# Side-chain substitutions in a minibinder against an SseB N-terminal domain-containing protein

The target is an SseB protein N-terminal domain-containing protein from Pseudonocardiaceae.

Target sequence: MAYVPATVVAEDVAFELRRTAEGGLALPAYSTLDDLVRCCGPRQRWVSVRTEGVAECARACGADVVLWDVALPEEAFR

Starting binder sequence: MKSRKEIIIEALKEFLEEYRGEIQINFENLEEMSDRELEAIIKIIFIALGEEDSEAMEMFRSLFRRN

Structure prediction before any mutation:
Amino acid sequence: MAYVPATVVAEDVAFELRRTAEGGLALPAYSTLDDLVRCCGPRQRWVSVRTEGVAECARACGADVVLWDVALPEEAFR
Amino acid sequence: MKSRKEIIIEALKEFLEEYRGEIQINFENLEEMSDRELEAIIKIIFIALGEEDSEAMEMFRSLFRRN
């Protein structure tokens, strides 16, 4: 299973995409829940899917790339 | 009689149980969410599955259209 950060903002729910330096969008994904908690904080909401489905998830939400196990800036922790 | 939101939440829980090897979520207190937030959660689930055009997704859409 792969764990993908998601959040509720202004009564919407979305994957937490990140801007790349090239101006595109990246989908963060984590190989374990422990890694998600370590990288995003213990209060981070998530959706988990089969690992082989992550690329399809990225394509469906408009992300250009998947970034595995990327740490969020501490000020972005939920 | 069950409210629309209660019907939708029960259907979602049944779907997630059936698909527990394919998708999971950790959103808590679905009963406290707004109709808009609940619809957004269901949409993101079907986006994650790649099944936005599925019969199951259409069933959820129809539940939100009920008065």

All structures and effects on binding described here are computed, and none has been tested by experiment.

## The second helix and the interface loop

The first mutant, Arg36→Lys + Glu37→Gln, has stronger predicted binding than the starting design. Both positions lie in the binder's second helix. Lys36 rests against target Glu11, as arginine did. Gln37 keeps the glutamate's contacts with target Val8 and Glu11 and adds a hydrogen bond to the backbone of Ala10. An amide can donate hydrogen bonds and brings no negative charge to this acidic patch, which may explain the gain, although neither substitution is tested alone. This mutant becomes the parent, the design on which further substitutions are made.

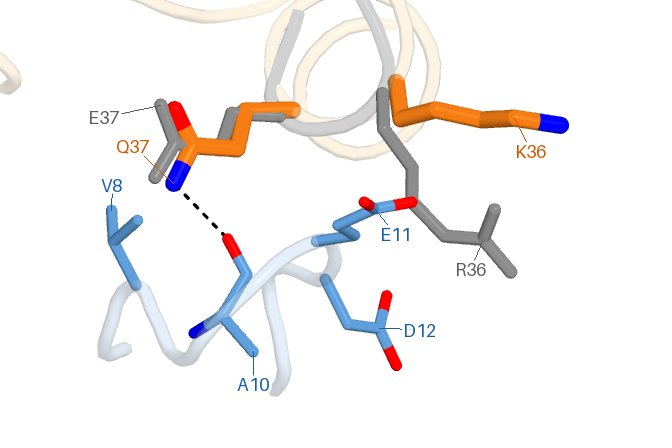
Arg36→Lys + Glu37→Gln beside target Val8, Ala10, Glu11 and Asp12, with old side chains in gray, new ones in orange and target residues in blue. In every panel, a dashed line is a polar contact in that particular model; the description keeps to bonds found in a majority of the models.

With Ile23→Val + Ser34→Tyr + Arg65→Ala, predicted affinity rises again. In the binder's loop, Ile23 lay against target Val47 and Val49, which the smaller valine only grazes. Tyr34 brushes target Ala10, whereas serine had no lasting contact, and position 65, in the third helix, stays clear of the target. Elsewhere, binder Gln37 now meets target Asp12, and binder Ala48 meets Val49. These modest shifts do not reveal which substitution helps. All three pass into the new parent.

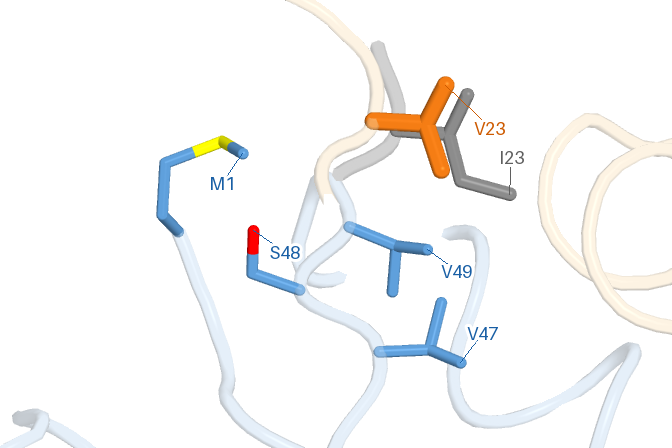
Ile23→Val near target Met1, Val47, Ser48 and Val49.

Gln37→Asn makes predicted binding much weaker. The parent's glutamine lies against target Val8, Glu11 and Asp12 and hydrogen-bonds to the backbone of Val9 and Ala10. Asparagine, shorter by one methylene group, bonds to the backbone of Ala10 and Asp12 instead and no longer packs against Asp12. Since the amide is retained, the loss suggests that its reach matters. The parent keeps Gln37.

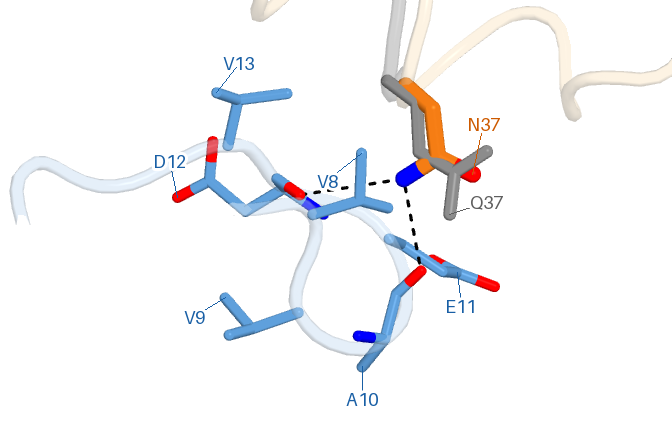
Gln37→Asn beside the target segment from Val8 to Val13.

Predicted affinity falls with Lys36→Glu + Ile41→Tyr, both in the second helix. Glu36 puts a negative charge beside target Glu11. Tyr41 keeps the isoleucine's contact with target Val13 and extends to Arg45, Val47 and the backbone of Trp46. Meanwhile, binder Asn26 loses its backbone pairing with Trp46, and binder Phe27 leaves target Ala6 and Val8. Charge repulsion, crowding by the tyrosine or both could be responsible, and neither substitution is kept.

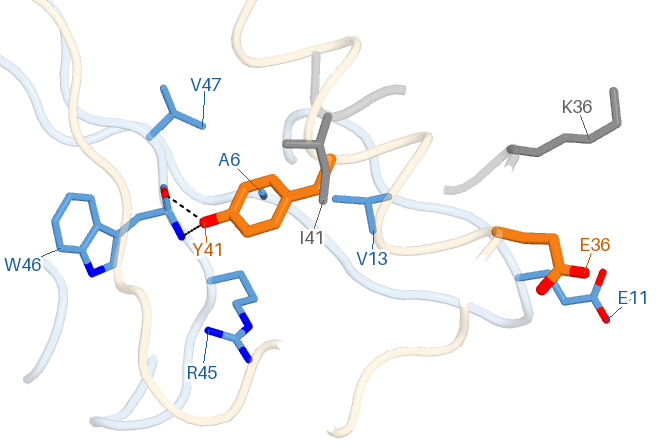
Lys36→Glu + Ile41→Tyr with target Glu11, Val13, Arg45, Trp46 and Val47.

For Gln37→Arg + Ala48→His, predicted binding is far weaker. The mutant has no reliable docked structure, so its contacts cannot be read. In the parent, Gln37 fits against the target backbone and Ala48, farther along the helix, sits against target Val49. Both replacements are bulkier and may not fit, even though arginine's charge seems suited to the nearby acids. The parent is unchanged.

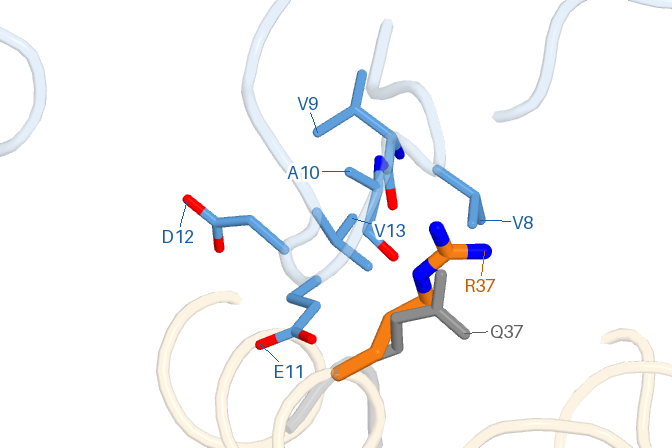
Gln37→Arg, laid onto the parent's pose, beside target Val8 through Val13.

Glu22→Ile leaves predicted affinity essentially unchanged. The glutamate, in the binder's loop, forms a salt bridge with target Arg50, and isoleucine simply leans against the same residue. Either the salt bridge contributes little, as is common for ion pairs exposed to water, or nonpolar contact makes up for it. The parent retains Glu22.

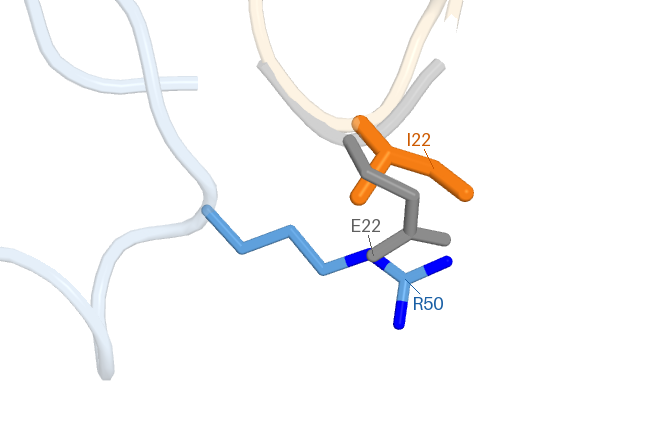
Glu22→Ile next to target Arg50.

The mutant Gln37→Phe + Ala40→Arg shows a steep fall in predicted affinity and is set aside. No dependable binding arrangement emerges. Phenylalanine cannot make the side-chain hydrogen bonds of Gln37, and arginine places a long, charged chain where the small Ala40 meets target Val13. Either could disturb the seating of the second helix.

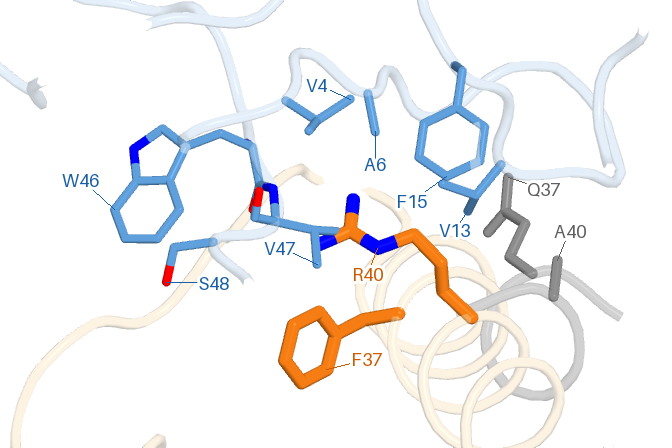
Gln37→Phe + Ala40→Arg, laid onto the parent's pose, with target residues including Val13, Phe15 and Val47.

## Contacts around target Arg45, Arg50 and Ala60

Predicted binding is weaker for Glu22→Trp + Phe27→Tyr, both in the binder's loop. Trp22 trades the salt bridge with target Arg50 for packing and a backbone hydrogen bond. Tyr27 occupies the phenylalanine's site among target Ala6, Val8, Val13 and Arg45, and adds a hydrogen bond to the Ala6 backbone. However, neighboring binder Glu28 loses its salt bridge with Arg45. Accommodating the hydroxyl may shift the loop, though a cost from tryptophan cannot be excluded. The parent stays as it is.

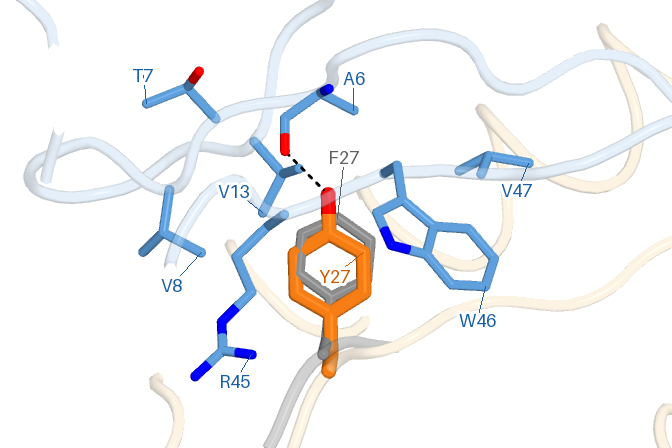
Phe27→Tyr among target Ala6, Val8, Val13 and Arg45.

Ile47→Lys also lowers predicted affinity and is not adopted. This second-helix isoleucine rests on Ala60 in a target helix. Lysine touches both Ala60 and Cys61 but forms no salt bridge, so its charge probably goes uncompensated on a largely nonpolar patch. More distant contacts also slip, including that of binder Phe27 with target Ala6.

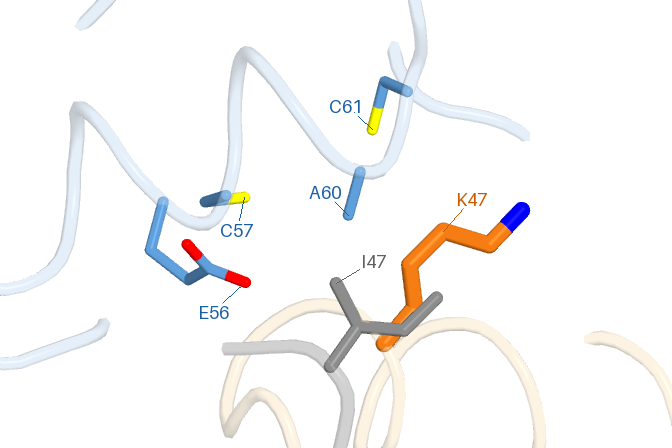
Ile47→Lys facing target Glu56, Cys57, Ala60 and Cys61.

Combining Gly21→Phe + Asn26→Phe + Ala48→Gln weakens predicted binding greatly. The complex is too uncertain to assign contacts. In the parent, loop residue Gly21 only skims target Met1, Asn26 hydrogen-bonds to the Trp46 backbone through both its side chain and its main chain, and Ala48 meets Val49. The mutant sacrifices glycine's flexibility and asparagine's amide while enlarging all three residues. Their effects cannot be separated, and none is carried forward.

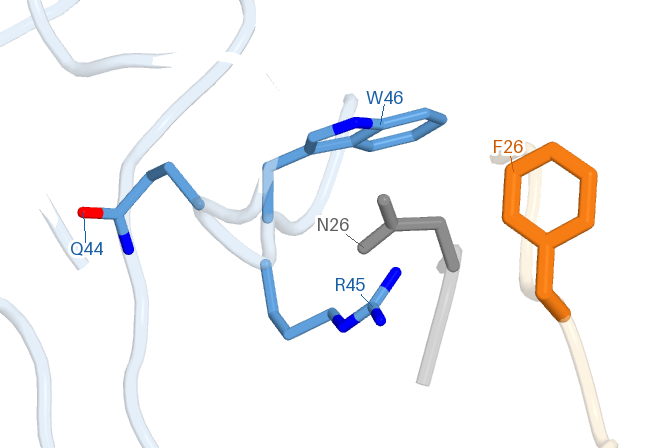
Asn26→Phe, laid onto the parent's pose, beside target Gln44, Arg45 and Trp46.

Phe27→Leu brings a large drop in predicted affinity. No convincing complex is obtained, although leucine is also hydrophobic. The parent's flat ring spans target Ala6, Val8, Val13 and Arg45, and a smaller, branched side chain probably cannot fill that space. The site appears to select for shape as well as nonpolar character, and Phe27 stays.

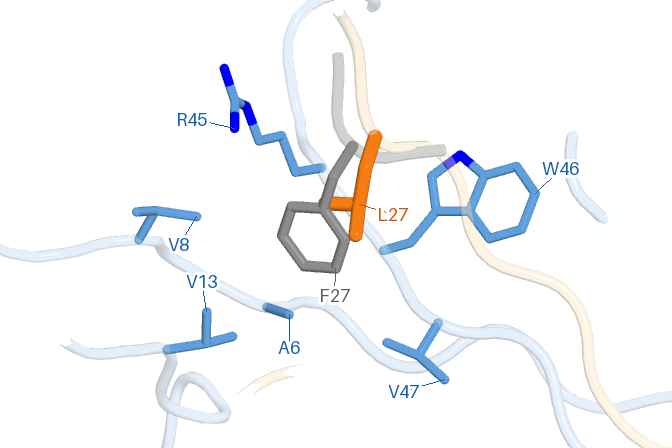
Phe27→Leu with target Ala6, Val8, Val13, Arg45, Trp46 and Val47.

With Glu22→Lys + Ile41→Arg + Ile47→Phe, predicted binding is much weaker. The binder's placement is again unresolved. Lys22 would put a positive charge near target Arg50, Arg41 would replace a nonpolar contact with target Val13, and Phe47 would add bulk against target Ala60. Each is a plausible liability, and the parent takes none of them.

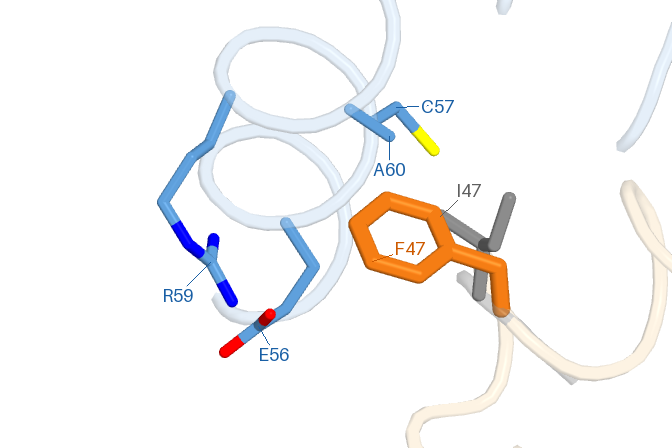
Ile47→Phe, laid onto the parent's pose, near target Glu56, Cys57, Arg59 and Ala60.

## The target segment from Val8 to Val13 and the binder's loop

Ala40→Asp raises predicted affinity. Like alanine, the aspartate touches target Val13, but it also hydrogen-bonds to that residue's backbone. Binder Lys36 moves from target Glu11 to a salt bridge with Asp12, while binder Gln37 leaves Val8 and gains a backbone hydrogen bond with Glu11. Asp40 does lie close to the like-charged target Asp12, but the new bonds apparently outweigh the repulsion, perhaps helped by the lysine's positive charge. This mutant becomes the parent.

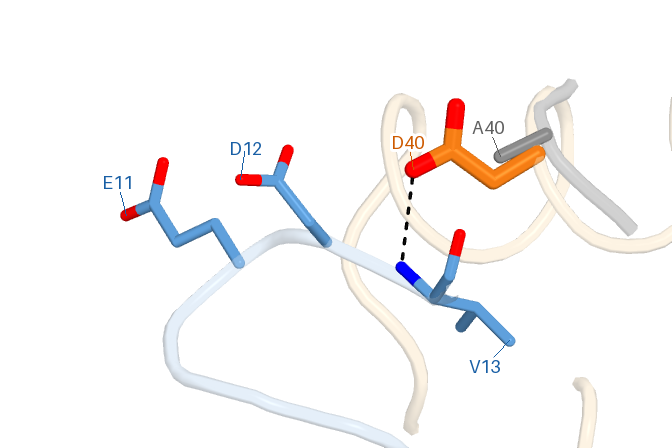
Ala40→Asp beside target Glu11, Asp12 and Val13.

Predicted affinity falls sharply for the loop mutant Glu28→Gly + Tyr34→Ser. Glycine gives up the salt bridge with target Arg45, and binder Asn26 loses its contacts with Arg45 and Gln44. Tyr34, which in this parent lies against target Glu11, gives way to a serine that hydrogen-bonds to it. The loosening around Arg45 is a plausible cause, but this pair alone cannot establish it. Both parental residues are retained.

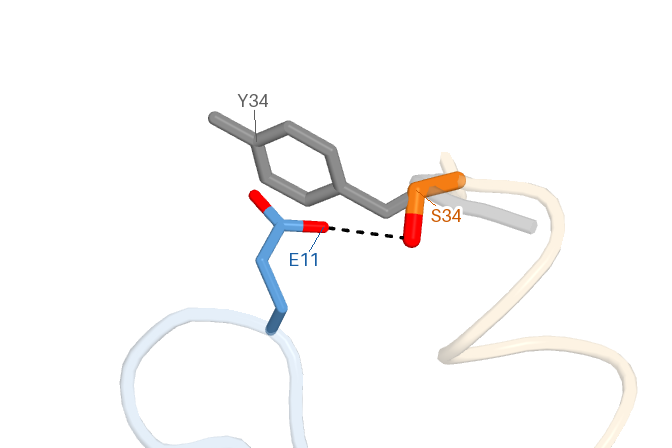
Tyr34→Ser next to target Glu11.

Met33→Tyr + Asp35→Leu gives far weaker predicted binding and is dropped. The model offers no trustworthy interface. In the parent, loop residue Met33 makes only glancing contact with target Val8, and Asp35, near the start of the second helix, makes no steady contact. These interactions are too slight to explain the loss.

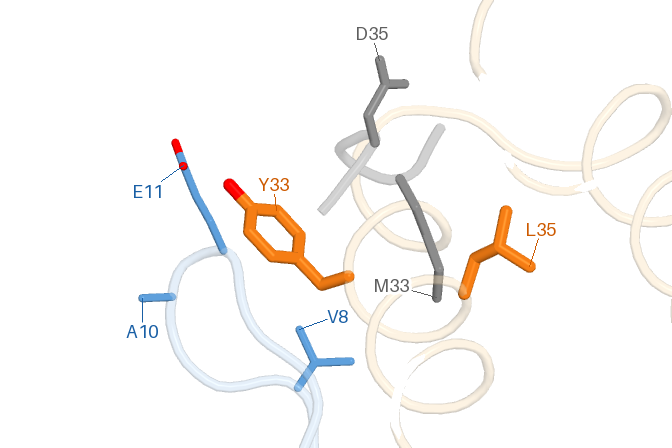
Met33→Tyr + Asp35→Leu, laid onto the parent's pose, near target Val8, Ala10 and Glu11.

Met33→Tyr on its own likewise causes a large fall in predicted affinity. It too lacks a well-defined complex, so the tyrosine is sufficient for the loss without Leu35. The flexible methionine may support the binder's loop, or occupy a space beside target Val8 that cannot take a rigid ring. The parent keeps Met33.

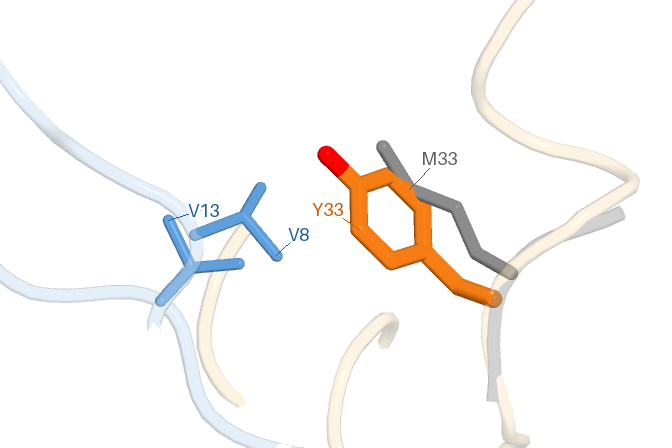
Met33→Tyr, laid onto the parent's pose, beside target Val8 and Val13.

In the mutant Glu22→Ala + Ile25→Leu + Phe27→Trp, predicted binding is greatly weakened. Ala22 loses the salt bridge with target Arg50, while Leu25 keeps the isoleucine's contact with Val47. Trp27 touches all the phenylalanine's partners and target Thr7 as well. Along the loop, binder Val23 parts from target Val49 and binder Gln24 from Trp46. Since the Arg50 salt bridge was dispensable in Glu22→Ile, displacement by the larger ring is a reasonable suspicion, though unproven. The parent is retained.

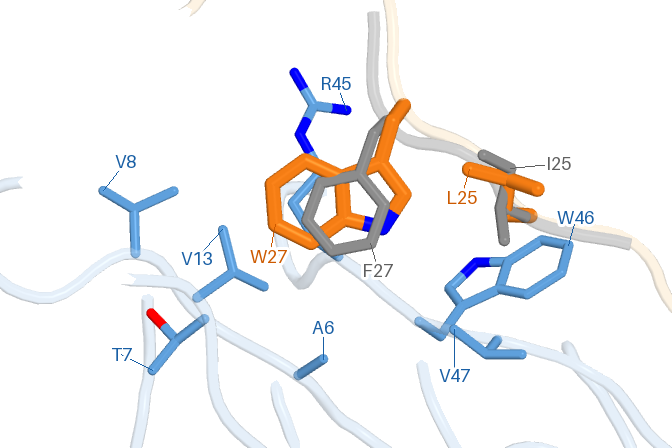
Ile25→Leu + Phe27→Trp among target Ala6, Thr7, Val8, Val13, Arg45 and Val47.

Made alone, Glu28→Gly sends predicted affinity far below the parent's. No credible bound structure results. The substitution removes the salt bridge with target Arg45 and makes the backbone more flexible beside binder Phe27, and either effect could unsettle the loop. It is enough to account for the earlier loss in combination with Tyr34→Ser. Glu28 stays.

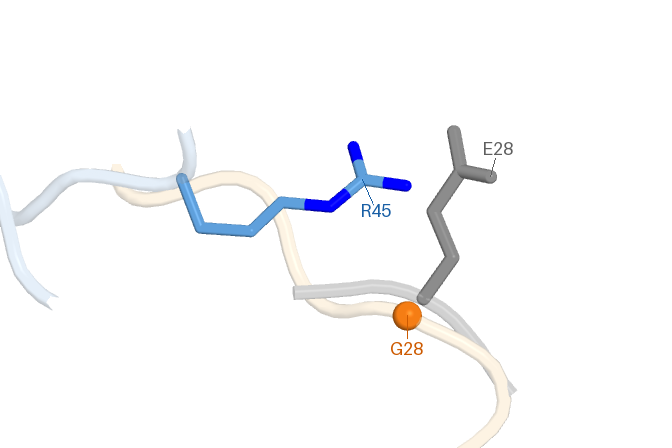
Glu28→Gly, laid onto the parent's pose, next to target Arg45.

Predicted binding is much weaker with Arg20→Lys + Met33→Tyr + Ala56→Glu. The binder cannot be placed with confidence. Neither Arg20 in the loop nor Ala56 in the third helix has a steady target contact in the parent. Met33→Tyr causes a large loss by itself, so little can be learned about its companions, and the parent stands.

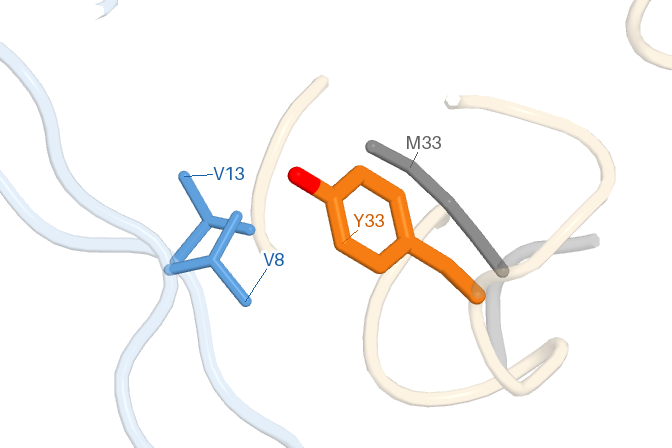
Met33→Tyr, laid onto the parent's pose, with target Val8 and Val13.

## The complete interface

The best design is the parent produced by Ala40→Asp, which differs from the start by Ile23→Val + Ser34→Tyr + Arg36→Lys + Glu37→Gln + Ala40→Asp + Arg65→Ala. Its predicted binding is far stronger than the starting design's, and its interface is modeled with confidence.

Final binder sequence: MKSRKEIIIEALKEFLEEYRGEVQINFENLEEMYDKQLEDIIKIIFIALGEEDSEAMEMFRSLFARN

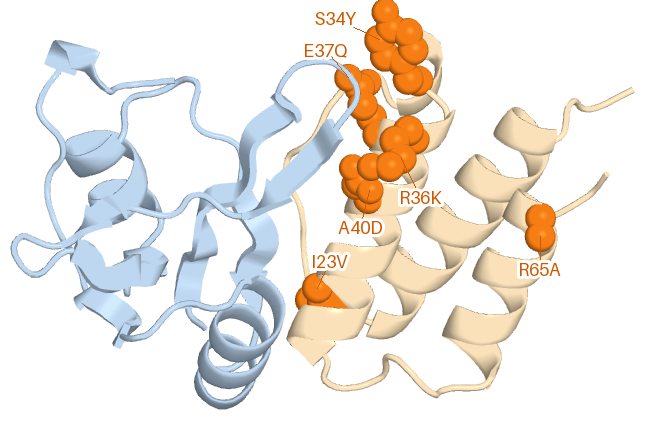
The whole final complex, with the target in pale blue, the binder in pale orange and side chains that differ from the start as orange spheres.

The predictions favor a binder loop that runs along the target strand from Trp46 to Val49, paired through the backbones of Gln24 and Asn26, with Val23 and Ile25 covering the target's valines. Position 27 favors phenylalanine: leucine is much worse, and mutants containing tyrosine or tryptophan also fare worse. Glutamate is favored at position 28, opposite target Arg45, whereas position 22 tolerates isoleucine in place of its salt bridge. Methionine is preferred to tyrosine at position 33 despite its slight contact.

On the second helix, the predictions favor polar side chains that reach the target backbone between Ala10 and Val13, namely glutamine at position 37 and aspartate at 40, with Lys36 paired to target Asp12. Beyond them, the best design presents nonpolar Ile41, Ile44, Ile47 and Ala48 to the target surface formed by Val13, Phe15, Val47, Val49 and Ala60.

The modeled results argue against shortening Gln37, putting lysine at position 47 or putting glycine at 28. Less directly, because the evidence comes from combined substitutions, they disfavor an acid at position 36 and bulkier residues at 37, 41 and 48, or arginine at 40.